The problem at this site on a glutathione peroxidase from leotiomyceta is one of mixed chemistry. The surface is built mostly from loops, with aromatic and aliphatic side chains lying among charged and polar ones. A binder has to cover the greasy parts without stripping water from polar groups that it cannot pair with.

The target sequence: MAACKESPFYNFKVLDRNGREYPLSSTKGKVVLVVNTASKCSFTAQYQGLEDIYRQLREQYEEGFVILGFPCNQFLRQEPGSNDEIQSFCQLNYGVTFPVLAKVNVNGGQTAPIYRWLKKQKRESLGCRRITWNFTKFVIDRHGRVRSRWSPTRKPENLEAHLVELLKEH

The starting binder, a nanobody (VHH): EVQLVESGGGLVQPGGSLTLSCAASGFTFIDYIMAWYRQAPGKKRELVAGIPSPNYTDYMDSVKGRFTISRDNAKNSVYLQMNSLRAEDTAVYYCAASYKADVDIMYWGQGTLVTVSS

This is the structural model for those sequences.
Amino acid sequence: MAACKESPFYNFKVLDRNGREYPLSSTKGKVVLVVNTASKCSFTAQYQGLEDIYRQLREQYEEGFVILGFPCNQFLRQEPGSNDEIQSFCQLNYGVTFPVLAKVNVNGGQTAPIYRWLKKQKRESLGCRRITWNFTKFVIDRHGRVRSRWSPTRKPENLEAHLVELLKEH
Amino acid sequence: EVQLVESGGGLVQPGGSLTLSCAASGFTFIDYIMAWYRQAPGKKRELVAGIPSPNYTDYMDSVKGRFTISRDNAKNSVYLQMNSLRAEDTAVYYCAASYKADVDIMYWGQGTLVTVSS
Repeated sequence: MAACKESPFYNFKVLDRNGREYPLSSTKGKVVLVVNTASKCSFTAQYQGLEDIYRQLREQYEEGFVILGFPCNQFLRQEPGSNDEIQSFCQLNYGVTFPVLAKVNVNGGQTAPIYRWLKKQKRESLGCRRITWNFTKFVIDRHGRVRSRWSPTRKPENLEAHLVELLKEH
Repeated sequence: EVQLVESGGGLVQPGGSLTLSCAASGFTFIDYIMAWYRQAPGKKRELVAGIPSPNYTDYMDSVKGRFTISRDNAKNSVYLQMNSLRAEDTAVYYCAASYKADVDIMYWGQGTLVTVSS
């Protein structure tokens, strides 16, 4: 096969909870699950399913799988806290061990560049580019290509077969 | 001009039911997350239910299973069906519209009083 240009995914600047760069280049070769999150939503319980699948797939595929949580306050202000408060919430209530990054905007004029790009790669089933609610999922393969986008109602445990399929690719 | 007009409030006995309605005008309805908030005397205004689209709903814990939010995009209307009402549901209920993904744009109705008392 001809060599492909490296995906733009790895070059976007994203910040960890401390405002320091989280290097997306560290995700090269890994399957990445990207989720916009909130602490005060009925879907917040999905953190448990996310942590469960994170641990399960890391046991099987070690560093081949990562989840990136992007807190977002844009849906009925359901993520009002500081980055530190969000981290404490995730750890204390759900024992989250995957990276939960700095809060971002996912829609509108101040959309984070990574989300502007993700939305161009995949639409929801009715053609909508906008992020529709908390806990929308994007799945990125080992080469940084966006392979799928899943609605907020798709529980994390129901993504496992799809994630495993991508993890088995070279 | 943006308008949100609530109706359907009133006095009801515990265990009773009410349907609140909110007619919206002055904006592109499908671009907005619609919601019901309530404010009891001496309390902060709190989210009761939100509905970004007909397929996605969110409820506060104390009303799950008793209240149902719905929207009719053709009629620019949002509804709150309240069943099994309790005294603690007594509050002024407000219809709210939030522009999708921009928390700085939020519109409110004038509110409708619901009193649950025997």

All structures and binding effects described here were computed, and none was measured. Residues are numbered sequentially along each chain, not by an antibody scheme. Each variant was made from the current lead, meaning the best design up to that point.

K100L+V103S rendered the binder far more potent in the prediction than the starting design. Both positions are in CDR3. K100 had only grazed the target's R130, whereas L100 packed against R130 and T132 and made a backbone hydrogen bond to the target's N107. V103 had rested on the target's Q74 and R77, with a backbone hydrogen bond to R77, and S103 kept only the Q74 contact in this model. Replacing a positive charge near an arginine with a hydrocarbon side chain is a plausible source of the gain, although neither edit was tested alone. Both were carried forward in the new lead.

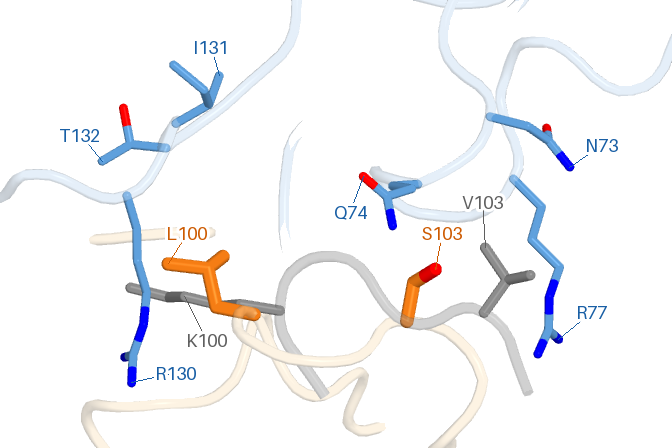
K100L+V103S is shown near target Q74, R77, R130 and T132, with old side chains in gray, new ones in orange and target residues in blue. Only one of the repeated predictions is pictured each time, with dashes for its possible hydrogen bonds; the text follows the consensus of the predictions, so the two can differ.

When D58T+A101D was introduced into the current lead, predicted binding declined. In CDR2, D58 had packed against the target's C41, S42 and W133 and hydrogen bonded to Q78 and to both the side chain and backbone of S42. T58 retained just the S42 side-chain bond and the W133 contact. In CDR3, D101 kept alanine's backbone hydrogen bond to the target's G108 and added packing and a salt bridge with R130. The losses at one position may have outweighed the gains at the other, but the pair alone could not show that. The lead stayed as it was.

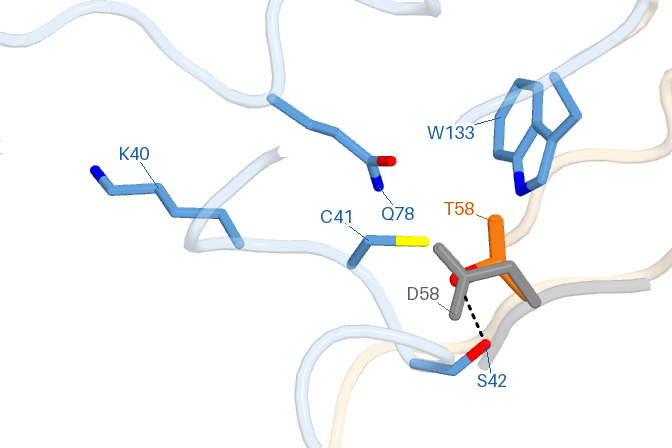
The D58T edit is shown with target K40, C41, S42, Q78 and W133.

Following A101D alone, the binder was expected to bind more tightly. The aspartate again lay against the target's R130 and formed a salt bridge with it, though the backbone bond to G108 was now absent. Elsewhere, binder Y56 gained contact with target S151, and framework residue L47 lost contact with target Q78. Charge pairing with the arginine probably explained the improvement, which also pointed to D58T as the liability in the previous pair. A101D joined the lead.

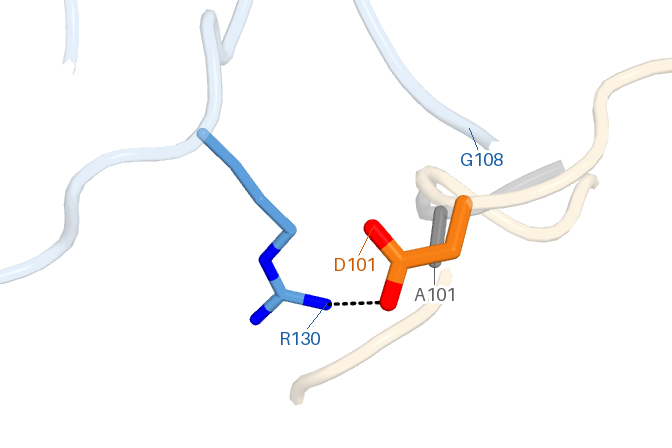
A101D is shown beside target G108 and R130.

With P52S+D58T in place, the modelled binder plausibly bound worse. Serine at CDR2 position 52 still touched the target's W133, as proline had. This time T58 kept the hydrogen bonds to target S42 and Q78 and packed against Q78 and W133, but it no longer fitted against C41 and S42. Nearby packing shifted, and binder L100 lost its backbone bond to target N107. The cost could not be divided between the two edits, and neither was kept.

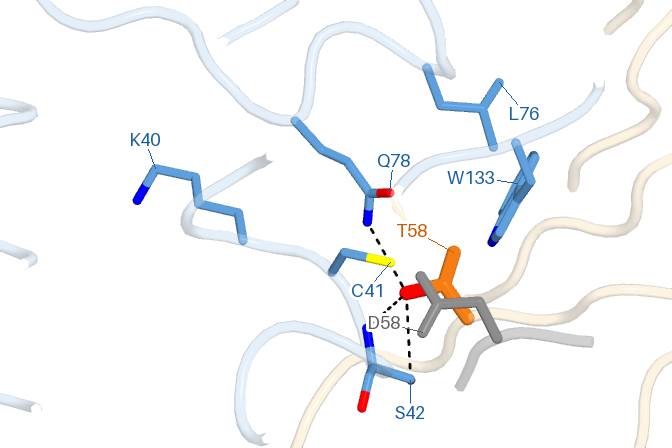
D58T, from the P52S+D58T variant, is shown among target C41, S42, L76, Q78 and W133.

The Y56H variant, modelled in complex with the target, seemed a weaker binder. This CDR2 tyrosine had hydrogen bonded to the target's E124 while lying across T132, S151, P152 and T153. Histidine kept P152 and T153, picked up F43 and W133, and hydrogen bonded to W133, but it gave up E124, T132 and S151. The shorter side chain presumably could not reach the glutamate, and its new contacts did not appear to compensate. The lead kept Y56.

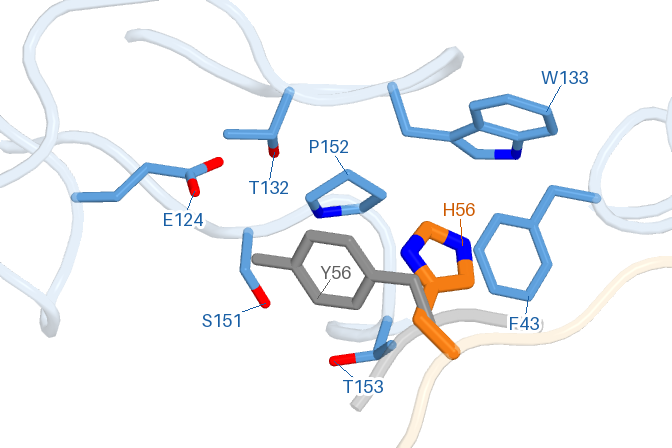
Y56H is shown with target F43, E124, W133, P152 and T153.

Predicted affinity after D101I was greatly reduced. Isoleucine still leaned on the target's R130, and the backbone bond to G108 returned, but the salt bridge was gone. Alanine had also made that backbone bond and had also fared worse than aspartate, so the negative charge looked like the valuable feature here. The edit was dropped.

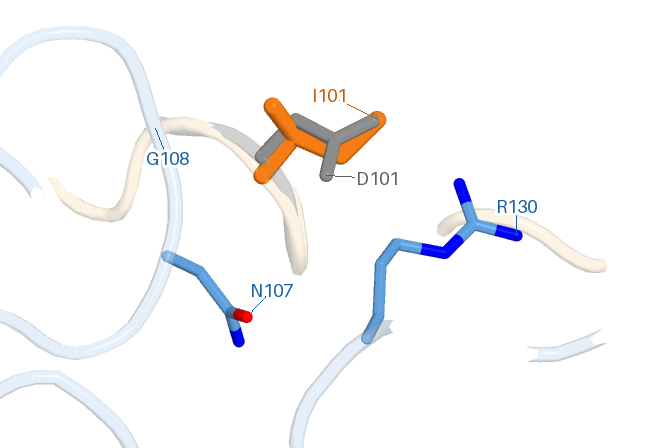
D101I is shown near target N107, G108 and R130.

P52G made the binder less potent than the current lead, according to the prediction. Proline had sat against the target's W133, which glycine hardly reached. Binder D58 also lost its W133 contact, although P54 gained contacts with target L126 and T132, and Y56 with W133. Glycine removes both a small nonpolar surface and proline's restraint on the backbone, and either loss could have mattered. P52 stayed.

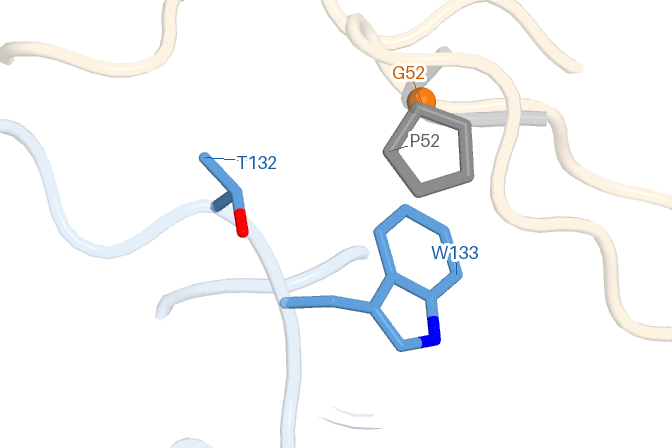
P52G is shown next to target T132 and W133.

When D104Y was introduced, computed binding fell sharply. In CDR3, D104 had made only glancing contact with the target's R77, and tyrosine merely brushed R77 and N105. These contacts did not explain so large a drop. Losing a negative charge near an arginine is one possibility, since electrostatic attraction does not require close packing. The lead was unchanged.

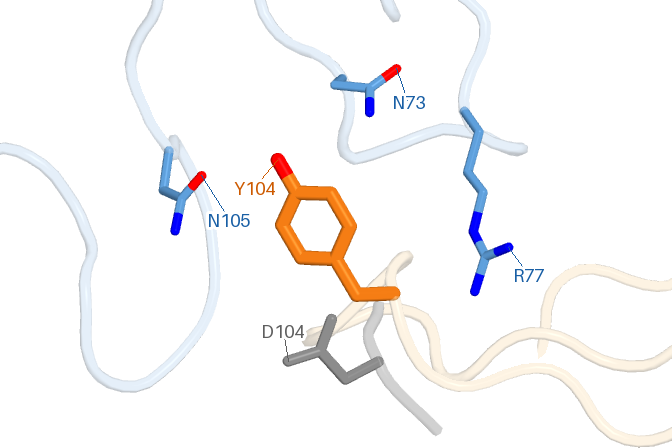
D104Y is shown with target N73, R77 and N105.

Following A35F+D101Q, the binder was predicted to bind much less tightly. In the lead, A35 of CDR1 had touched the target's L76, and D101 had paired with R130. The variant could not be placed reliably on the target, so there were no new contacts to interpret. Phenylalanine may have been too large for the space beside L76, and glutamine lacks the charge for a salt bridge, but their separate effects remained unknown. Both edits were discarded.

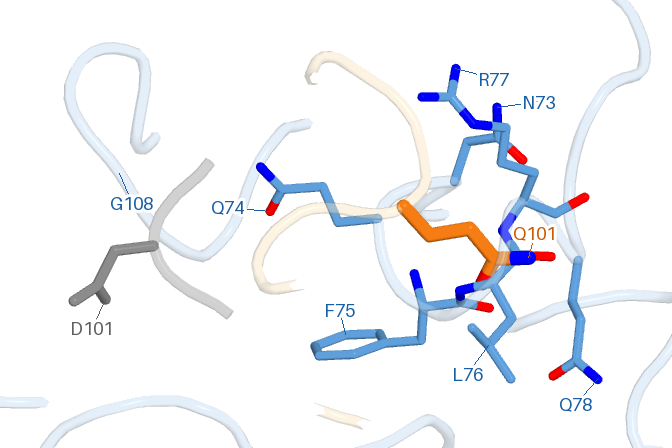
D101Q is shown with the variant laid onto the earlier design's pose, alongside target Q74, F75, L76, R77 and G108.

With D58L in place, the binder was expected to bind far worse. Its position on the target was also too uncertain to read. Leucine is roughly the shape of aspartate, but its side chain cannot hydrogen bond, so it would probably have left the target's S42 and Q78 without their polar partner. The lead retained D58.

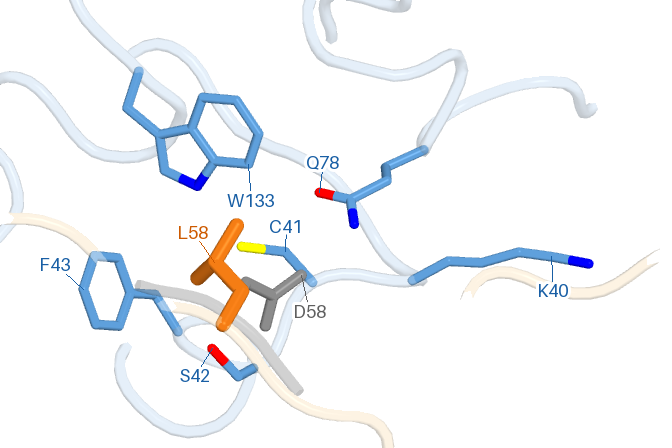
D58L is shown with target C41, S42, F43, Q78 and W133.

The modelled Y56F variant appeared to be a much weaker binder. Removing the hydroxyl eliminated the hydrogen bond to the target's E124. Much as histidine had, the ring contacted F43, W133, P152 and T153 and left T132 and S151, while binder D101 regained its backbone bond to target G108. So large a penalty for one oxygen suggested that the link to E124 mattered, perhaps partly by positioning the ring. The edit was not kept.

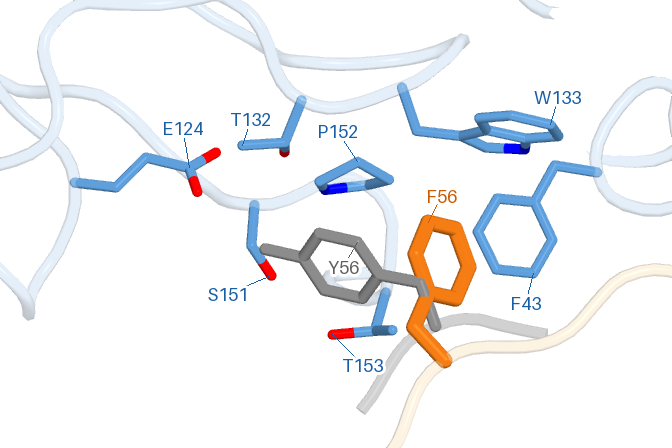
Y56F is shown among target F43, E124, T132, W133 and P152.

Computed affinity after I33D was far lower. This CDR1 isoleucine had nestled against the target's F75, L76 and W133, a hydrophobic cluster, and the aspartate variant yielded no trustworthy bound arrangement. Burying a carboxylate there would likely cost its hydration with no opposite charge in return. I33 remained in the lead.

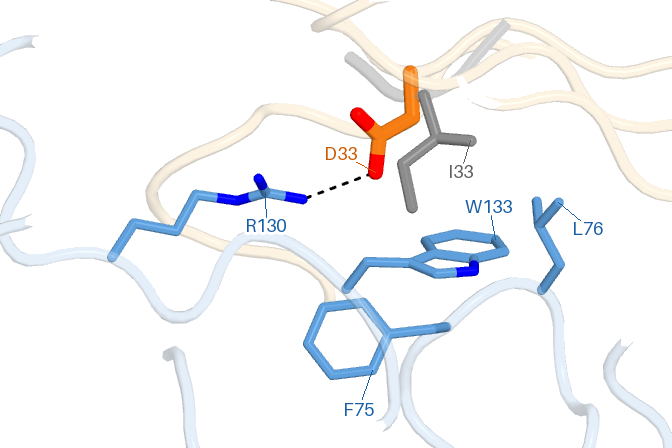
I33D is shown with target F75, L76, R130 and W133.

N55G rendered the binder more potent in the prediction. The CDR2 asparagine had only skimmed the target's T153, and glycine made no consistent contact at all. The gains were at its neighbours, where binder P54 now packed against target T132, and Y56 added F43 and W133 while keeping its bond to E124. Glycine tolerates backbone angles that other residues find costly, so it may have let the loop settle more closely on the target. This variant became the current lead.

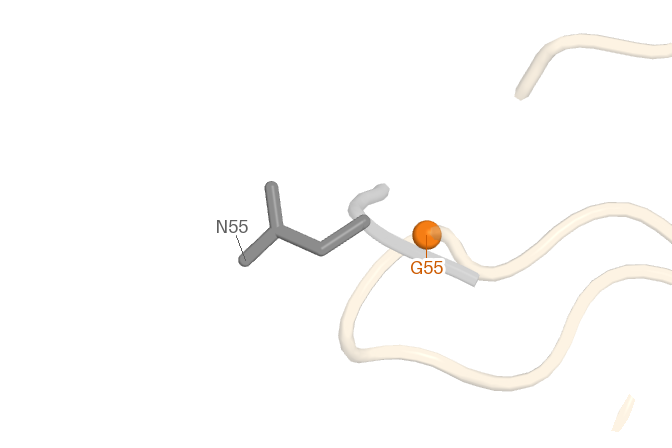
N55G is shown on the binder, with no target residue close enough to be drawn.

When L100I was introduced into this lead, predicted binding held roughly steady. Leucine had been touching the target's F75, R130 and T132, and isoleucine kept F75 and R130. Either aliphatic shape seemed adequate, and the T132 contact from this position was apparently dispensable. With no clear gain, L100 stayed.

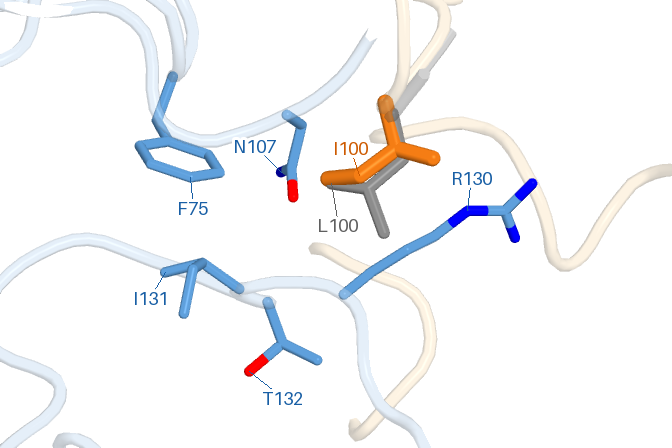
L100I is shown near target F75, R130 and T132.

Following Y56R, the binder was expected to hold the target much less tightly. Arginine formed a salt bridge with the target's E124, hydrogen bonded to T132 and still touched W133 and P152, but it lost tyrosine's packing against F43, S151 and T153. Binder P54 also lost contact with target T132, Y59 lost a backbone bond to S42, and D104 lost the salt bridge that it made with R77 in the current lead. Taken with the histidine and phenylalanine results, this suggested that the site preferred an aromatic ring and a partner for E124 in the same side chain. Tyrosine was retained.

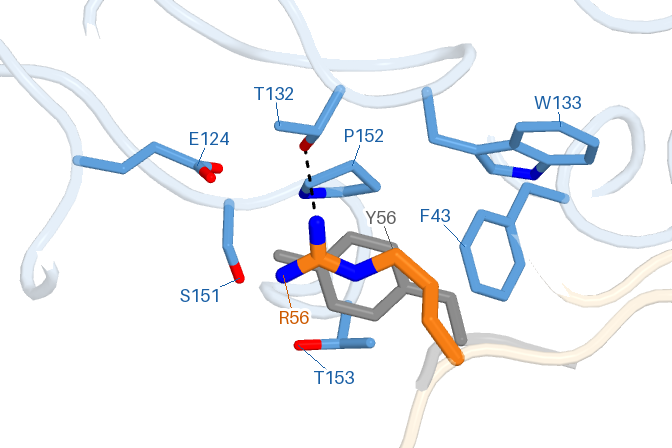
Y56R is shown with target F43, E124, T132, W133 and P152.

With D58T alone in place, the modelled binder bound far worse. Threonine preserved the hydrogen bonds to the target's S42 and Q78 and the contact with W133. As in both earlier variants containing it, however, packing against C41 and S42 disappeared, and here the salt bridge from binder D104 to target R77 went too. Hydrogen bonding alone was apparently insufficient, and aspartate's shape or charge probably contributed. The edit was rejected.

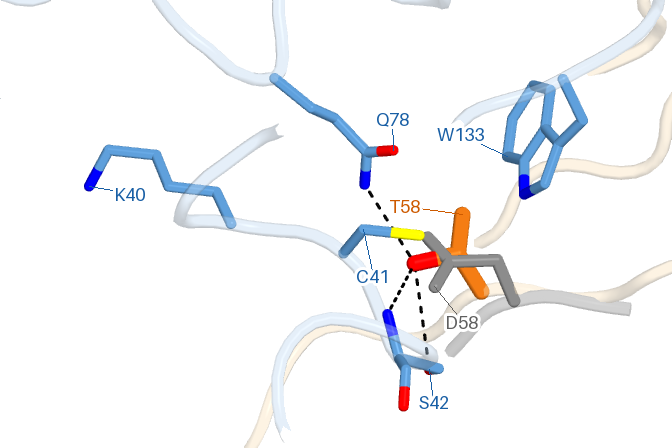
D58T is shown beside target K40, C41, S42, Q78 and W133.

The best design overall was therefore the starting nanobody with N55G+K100L+A101D+V103S. It was predicted to bind far better than the start, and its interface was modelled with confidence.

Its sequence: EVQLVESGGGLVQPGGSLTLSCAASGFTFIDYIMAWYRQAPGKKRELVAGIPSPGYTDYMDSVKGRFTISRDNAKNSVYLQMNSLRAEDTAVYYCAASYLDDSDIMYWGQGTLVTVSS

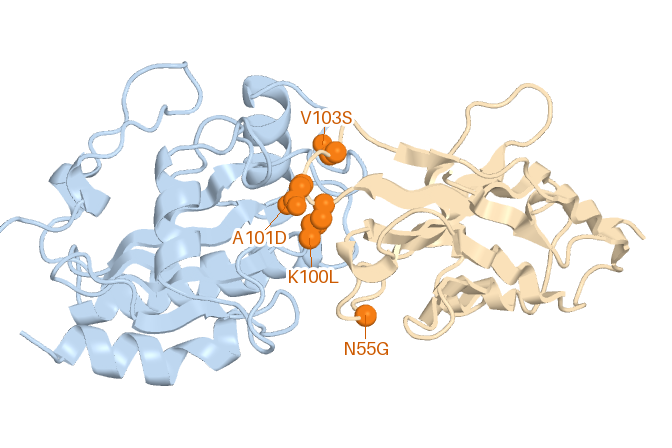
The whole final complex is shown with the target in pale blue, the binder in pale orange and the side chains that differ from the start as orange spheres.

For a binder to this site, the predictions favored nonpolar cover for the target's F75, L76 and W133. Binder I33, A35, L47 and P52 supplied it, with leucine or isoleucine at position 100 extending it from F75 to R130. Around that patch they favored acidic residues facing the target's arginines, with D101 paired to R130 and D104 to R77. Binder D31 also paired with R130, though it was never varied. S103 touched target Q74 and made a backbone bond to R77 in the final model, but its own contribution was not isolated.

In CDR2, the predictions favored tyrosine at 56, combining broad ring packing with a hydrogen bond to target E124, and aspartate at 58, fitting against target C41 and S42 while hydrogen bonding to S42 and Q78. Glycine was favored at 55, where there was little contact to lose, but not at 52. They disfavored a negative charge at 33, removal of the acid at 101 or 104, and every replacement tried at 56 and 58, even those that kept polar contacts. A bulky residue at 35 remained suspect, although it was only tested alongside another edit.